A proline in one of the target's helices lay under two aromatic side chains of the starting binder, a tyrosine and a tryptophan. The target was the transcription elongation factor GreA from Bacteroidota, and the binder was a 77-residue miniprotein.

Target sequence: MSRGFVKESDQEDLPMVPPRADLPAGTVNYVTEVGYAELLAERDQLIHERDSLTVSDENEKRITVNFINAKLDLLNERISSAKVVDLSKQPKDKVRFGAEVFFTVDSDPKIQHYQIVGVDEANIAKGKIAFTSPIAKIFMDRKVGETVKLKLEKGEKEFKIVEVRY

Starting binder: MEEKEIILKLLYRELVRLEIQLYDVKWQLERKAEEYVEDGNIESVFKFYDGPDGRNYKELKKEIEEVERLIKIVEKQ

Here is the predicted structure of the unmutated complex.
């Protein structure tokens, strides 16, 4: 028998918030200037979405606000812990954070490239890989002309670094 | 004949490119959702997570399958 109480759904109304990209415990949250600007823009967008809700159902509005606030909590931790790296001060001949690494694979002369960036900026479809990733780690500290190997499911691939840019 | 060799070279190049990307995306998904991965099956994560990484994974798998299909067709000519 219901007595008009609906509080039982409050705990179940909290949405499961998707995790942000993994940042292992004890790892410095390095970001590029572009990555930092993207975090700030994401925060502005989430605040705007929360403050612009026009949902008539108060329960639905509360659930949506709670979801956005949970996203903002995770995001604000990333913003507050961010350490912006000045790419103009990086070494010119060695792979470090922020490097755009140009390479060939095996005997194919086609040049490919990835930029090593912060965990939140990473998107391999845009050519950006996280500095914590295995691919970034095999390149780290290498110089032009060096060869590194990565074991893929279908066999080992050999990468030769042909250029590093910042 | 030489067209066949050129086509296969380009298809294998694309396959390698896609496999490198799938390796990275799979790794990122596994790290983000460790508690949701069941018995090493990364696809179980899709029940609980619909973020950009999940879309990229599905797209890459589909593209790899298409390239592999094309390689088989060309090899049989």
């Amino acid at each position: 028998m219901s007595r008009g109480f609906v509080k039982e759904s409050d705990q179940e109304d909290l949405p499961m918030v998707p995790p942000r990209a993994d940042l292992p415990a004890g790892t410095v949250n390095y970001v590029t200037e572009v990555g930092y600007a993207e975090l700030l823009a994401e925060r502005d967008q989430l605040i705007h979405e929360r403050d612009s809700l026009t949902v008539s159902d108060e329960n639905e509005k509360r659930i949506t606000v709670n979801f956005i606030n949970a996203k903002l909590d995770l995001l604000n931790e990333r913003i507050s812990s961010a350490k912006v790296v000045d790419l103009s001060k990086q070494p010119k001949d060695k792979v470090r954070f922020g490097a755009e690494v140009f390479f060939t694979v095996d005997s194919d002369p086609k040049i490919q490239h990835y930029q090593i960036v912060g965990v939140d900026e990473a998107n391999i479809a845009k050519g950006k890989i996280a500095f914590t990733s295995p691919i970034a780690k095999i390149f780290m500290d290498r110089k032009v002309g060096e060869t590194v190997k990565l074991k893929l499911e279908k066999g080992e691939k050999e990468f030769k670094i042909v250029e590093v840019r910042y | 004949m030489e067209e066949k060799e050129i086509i296969l070279k380009l298809l294998y190049r694309e396959l390698v490119r896609l496999e490198i990307q799938l390796y990275d995306v799979k790794w990122q998904l596994e790290r983000k959702a460790e508690e949701y991965v069941e018995d090493g099956n990364i696809e179980s994560v899709f029940k609980f997570y619909d973020g950009p990484d999940g879309r990229n994974y599905k797209e890459l798998k589909k593209e790899i399958e298409e390239v592999e299909r094309l390689i088989k067709i060309v090899e049989k000519q």

Every structure and outcome here came from prediction, and no binding was measured.

That proline was P134. The binder's first helix, which carried Y23 and W27, also laid I20 against target Y114 and F159. Binder R13 formed a salt bridge with target D108, and binder E19 and E68 both paired with target K154.

## Variant 1: position 24

The substitution was D to E at position 24, where the binder's aspartate packed on target I124. Predicted binding was unchanged. The longer glutamate also reached target I129 and hydrogen-bonded to S133, but this brought no clear benefit, and the starting binder remained the working design.

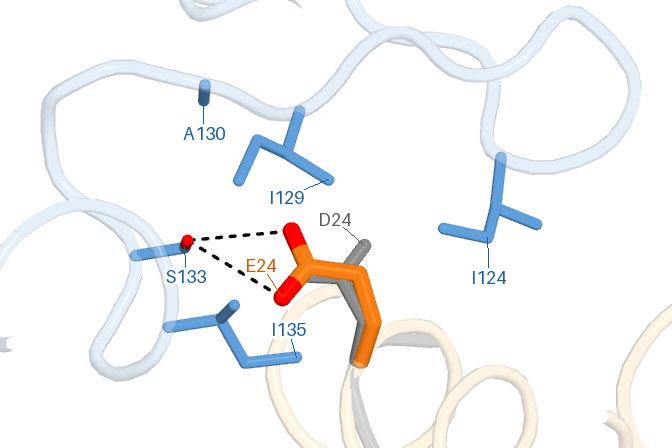
D to E at position 24 near target I124, I129 and S133, with the old side chain gray, the new one orange and target residues blue. Throughout, dashed lines are the polar contacts of just the one model drawn; the discussion ignores those that don't recur across predictions.

## Variant 2: positions 19, 21 and 25

This variant combined E to R at position 19, Q to N at 21 and V to T at 25. E19 had paired with target K154, Q21 had rested on target I124, and V25 had grazed it. Predicted affinity decreased sharply, and the binder could not be placed reliably. Arginine facing a lysine may have been repelled, though the three effects could not be separated.

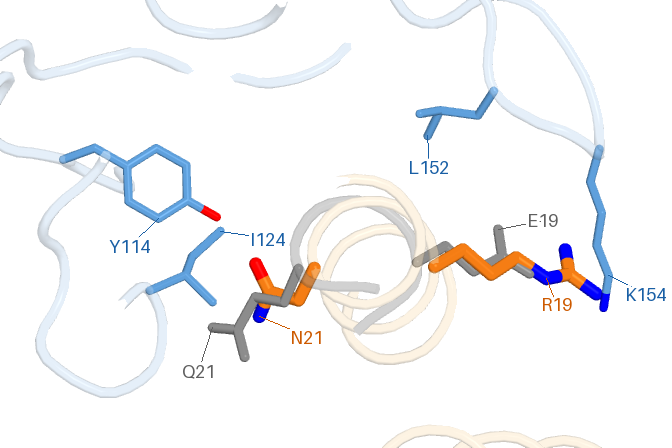
E to R at 19 and Q to N at 21, overlaid on the earlier pose, near target I124 and K154.

## Variant 3: positions 17, 28 and 49

The substitutions were R to L at position 17, Q to M at 28 and Y to R at 49. R17 and Q28 had brushed target Q112 and A122, respectively, while Y49 lay on target P18 and P19. This was a much poorer predicted binder. L17 packed on Q112 and M28 skimmed target S133, but R49 found no lasting partner and the pose shifted. Aromatic rings stack well on prolines, so losing the tyrosine plausibly contributed.

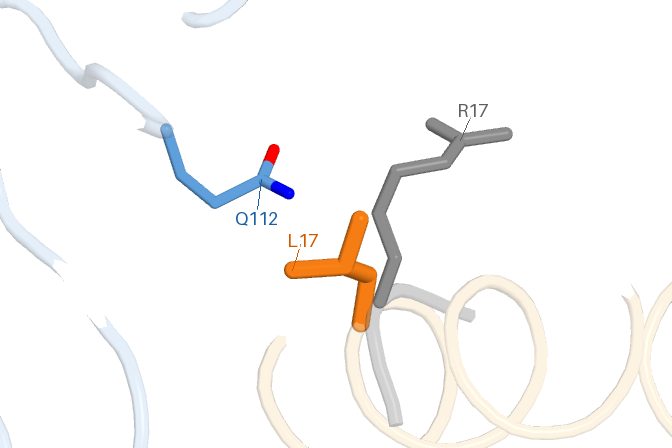
R to L at position 17 beside target Q112.

## Variant 4: position 56

N to Q at position 56 lengthened a side chain in the binder's third helix that had only just reached target N123. Predicted binding was improved, and this became the working design. Q56 hydrogen-bonded to N123, probably because the extra methylene brought its amide within range.

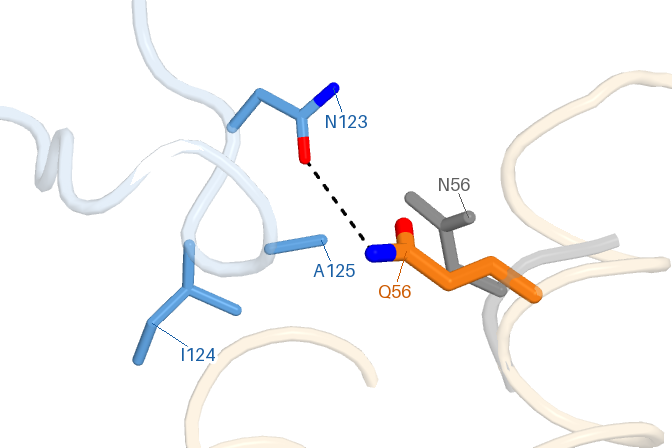
N to Q at position 56 near target N123, I124 and A125.

## Variant 5: position 19

E to I at position 19 replaced a glutamate that bridged to target K154. The substitution was predicted to destabilize the complex and was dropped. In a different pose, I19 packed on target L152 and K157, which apparently did not repay the lost charge pair.

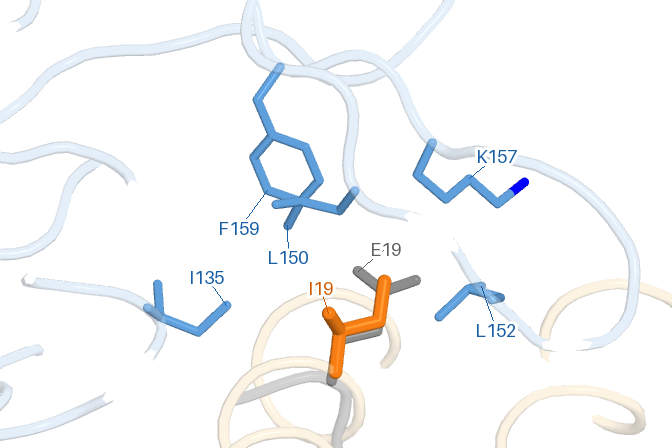
E to I at position 19, with the old binder overlaid on the new pose, near target L152 and K157.

## Variant 6: position 24

D to E at position 24 was tried again, now alongside Q56, with the aspartate still resting on target I124. Predicted affinity stayed about level, and D24 was retained. The glutamate again added target I129 and a hydrogen bond to S133, and binder V25 settled onto I124. The cost of desolvating a carboxylate may have offset these contacts.

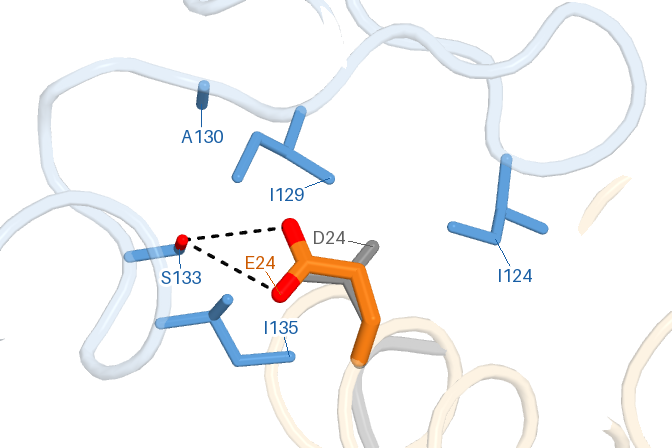
D to E at position 24 among target I124, I129 and S133.

## Variant 7: positions 19, 26 and 36

This variant carried E to Q at position 19, K to M at 26 and Y to M at 36. E19 and K26 had formed salt bridges with target K154 and E153, respectively, and Y36 had no consistent target contact. Predicted binding was greatly reduced, with no dependable pose. Neutralizing two charge pairs at once was a likely cause, although no substitution was isolated.

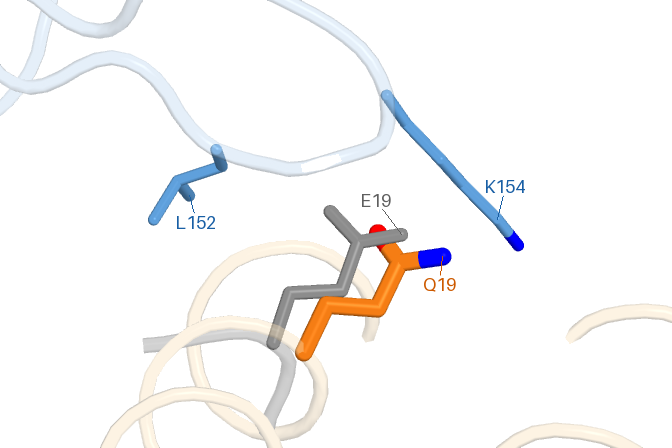
E to Q at position 19, overlaid on the earlier pose, near target L152 and K154.

## Variant 8: position 48

F to H at position 48 altered a second-helix residue that made no regular contact with the target. Predicted binding was essentially unchanged, and F48 stayed. The histidine also found no partner, consistent with the small effect.

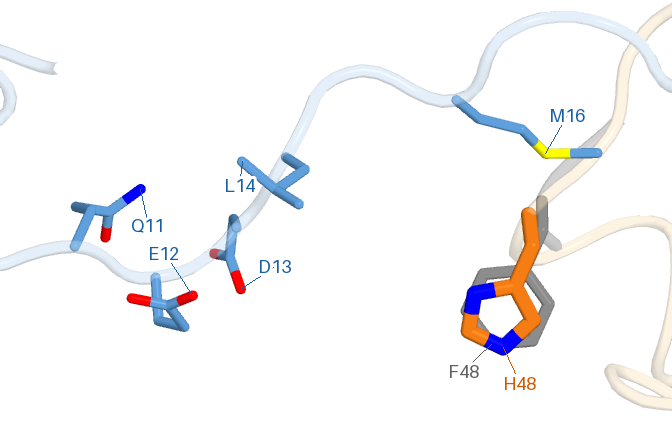
F to H at position 48 with target Q11, E12, D13, L14 and M16.

## Variant 9: positions 36, 48 and 68

Y to H at position 36 and F to L at 48, neither in steady contact with the target, accompanied E to D at 68, a partner of target K154. Together they were predicted to destabilize the complex severely. H36 and L48 stayed off the target and D68 kept its salt bridge, but the pose shifted and binder E19 lost its own bridge to K154. The shorter acid or altered packing within the binder could have been responsible.

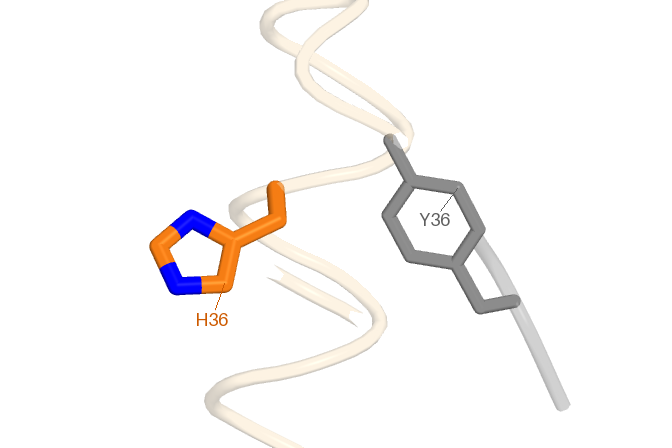
Y to H at position 36, with the old binder overlaid on the new pose and no target residue close enough to draw.

## Variant 10: positions 21, 24 and 32

The substitutions were Q to M at position 21, D to E at 24 and K to I at 32. Q21 and D24 had both packed on target I124, and K32 on target P19 and R20. Predicted affinity increased, and all three entered the working design.

M21 stayed on I124, E24 added target I129 and the S133 hydrogen bond, and I32 only grazed the target's loop. The pose shifted, bringing binder I20 onto target V105 and binder V25 onto I124. Methionine may have suited the nonpolar I124, and removing a lysine beside R20 may have eased repulsion. Neither was tested alone, and E24 by itself had been neutral.

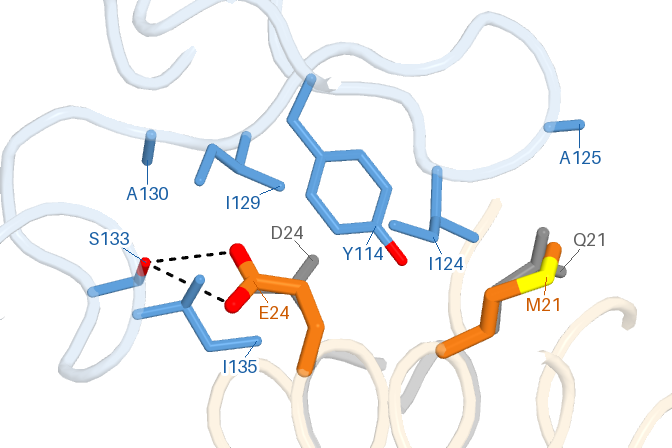
D to E at 24 and Q to M at 21 around target I124, I129 and S133.

## Variant 11: position 35

E to R at position 35 reversed a charge that sat close to the like-charged target D22. Predicted binding hardly moved, so E35 remained. R35 touched D22 only lightly and formed no salt bridge, suggesting that charge mattered little here.

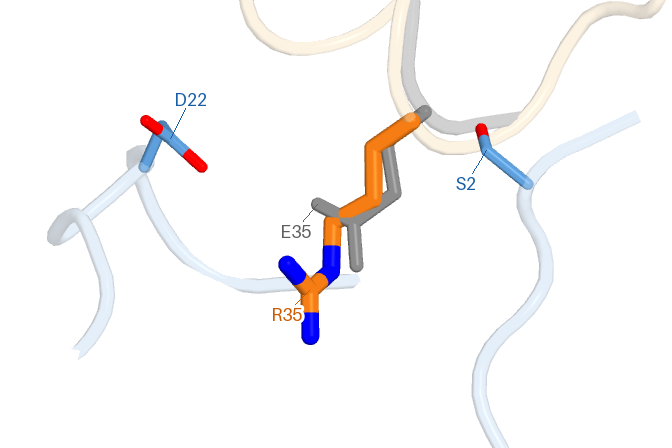
E to R at position 35 near target S2 and D22.

## Variant 12: positions 27, 36 and 48

This variant joined W to Y at position 27, Y to Q at 36 and F to K at 48. W27 had covered target T132, S133 and P134, while Y36 and F48 both packed on target P19 in the working design. It was a poorer predicted binder and was set aside. Y27 kept S133 and P134 and hydrogen-bonded to the T132 backbone, but Q36 and K48 left P19. The loss of aromatic cover on that proline may explain the decline.

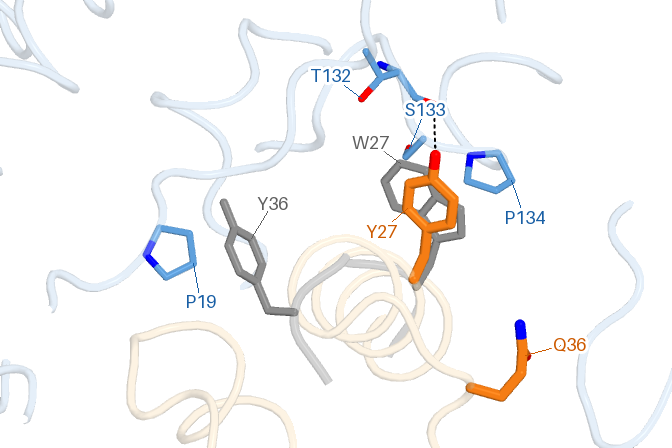
W to Y at 27 and Y to Q at 36 with target P19, T132, S133 and P134.

## Variant 13: positions 17, 23 and 27

Here the substitutions were R to E at position 17, Y to N at 23 and W to Y at 27. R17 had brushed target Q112, Y23 had lain across target P134, I135, L150 and L152, and W27 had covered T132 through P134. Predicted affinity was about the same, and the working design stood. N23 kept only L152 and Y27 lost T132, while E17 gained a salt bridge to target K110 and binder E24 hydrogen-bonded to the I135 backbone. These polar gains may have balanced the lost packing.

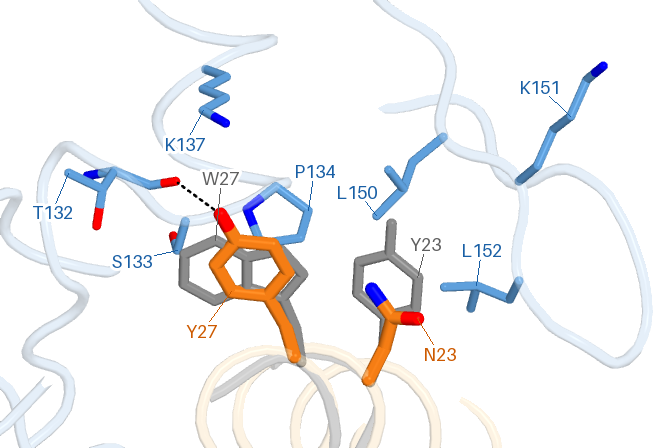
Y to N at 23 and W to Y at 27 near target T132, P134, L150 and L152.

## Variant 14: positions 16, 21 and 24

V to W at position 16 came with M to F at 21 and E to R at 24. V16 had packed on target V105 and K157, M21 on I124, and E24 on I124 and I129, with a hydrogen bond to S133. Predicted binding was drastically reduced, and no trustworthy pose emerged. Three bulkier side chains may have crowded the contact face.

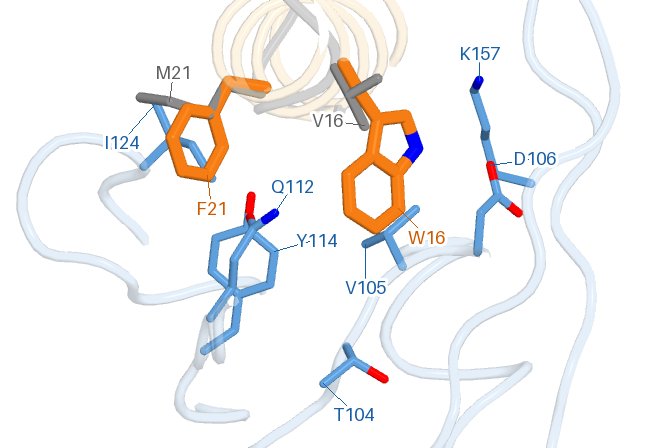
V to W at 16 and M to F at 21, overlaid on the earlier pose, near target V105, I124 and K157.

## Variant 15: positions 27, 36 and 51

W to Y at position 27 and Y to Q at 36 were combined with G to I at 51. W27 had covered target T132 through P134, Y36 had touched target P19, and the loop glycine had no stable target contact. Predicted affinity decreased, and the variant was not kept. Y27 held S133 and P134, Q36 and I51 stayed clear of the target, and binder F48 lost P19. As in variant 12, reduced cover on P19 was a plausible cause, though replacing glycine could also have strained the loop.

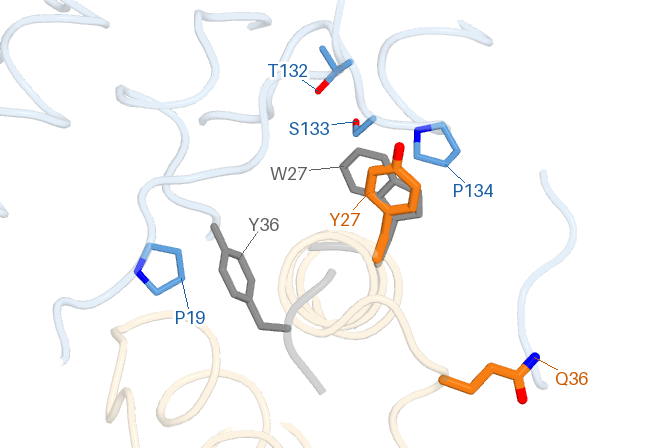
W to Y at 27 and Y to Q at 36 alongside target P19, T132, S133 and P134.

## What the predictions favored

The best design was variant 10, a far better predicted binder than the start, with a confidently modelled interface. It carried Q to M at position 21, D to E at 24, K to I at 32 and N to Q at 56.

Final binder: MEEKEIILKLLYRELVRLEIMLYEVKWQLERIAEEYVEDGNIESVFKFYDGPDGRQYKELKKEIEEVERLIKIVEKQ

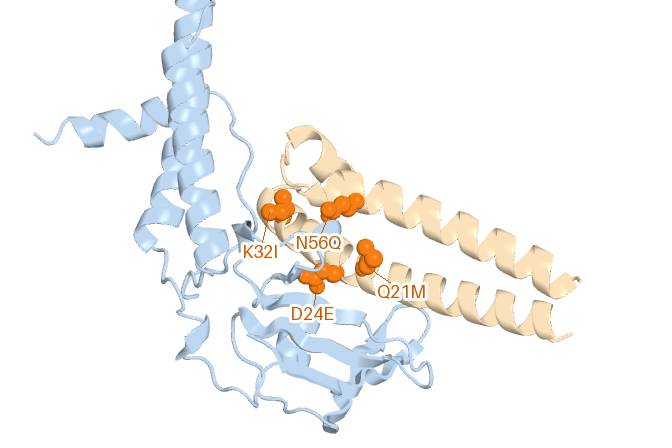
The whole final complex, with the target pale blue, the binder pale orange and side chains that differ from the start as orange spheres.

The predictions favored an acid at binder position 19 facing target K154, supported by E68, and a glutamine at 56 long enough to reach target N123. Along the first helix, the best design placed moderately sized nonpolar residues at 16, 20, 21 and 25 against target V105, Y114, F159 and I124, with E24 reaching S133 and R13 pairing with D108. Y23 and W27 covered target P134, although smaller residues were tolerated in a variant that added a salt bridge to K110. Aromatics at 36, 48 and 49 covered target P19.

The main thing to avoid was giving up the acid at 19, since every variant that did so had lower predicted affinity. Stripping aromatics from P19 and enlarging 16, 21 and 24 together were also disfavored, though that evidence came only from combined substitutions.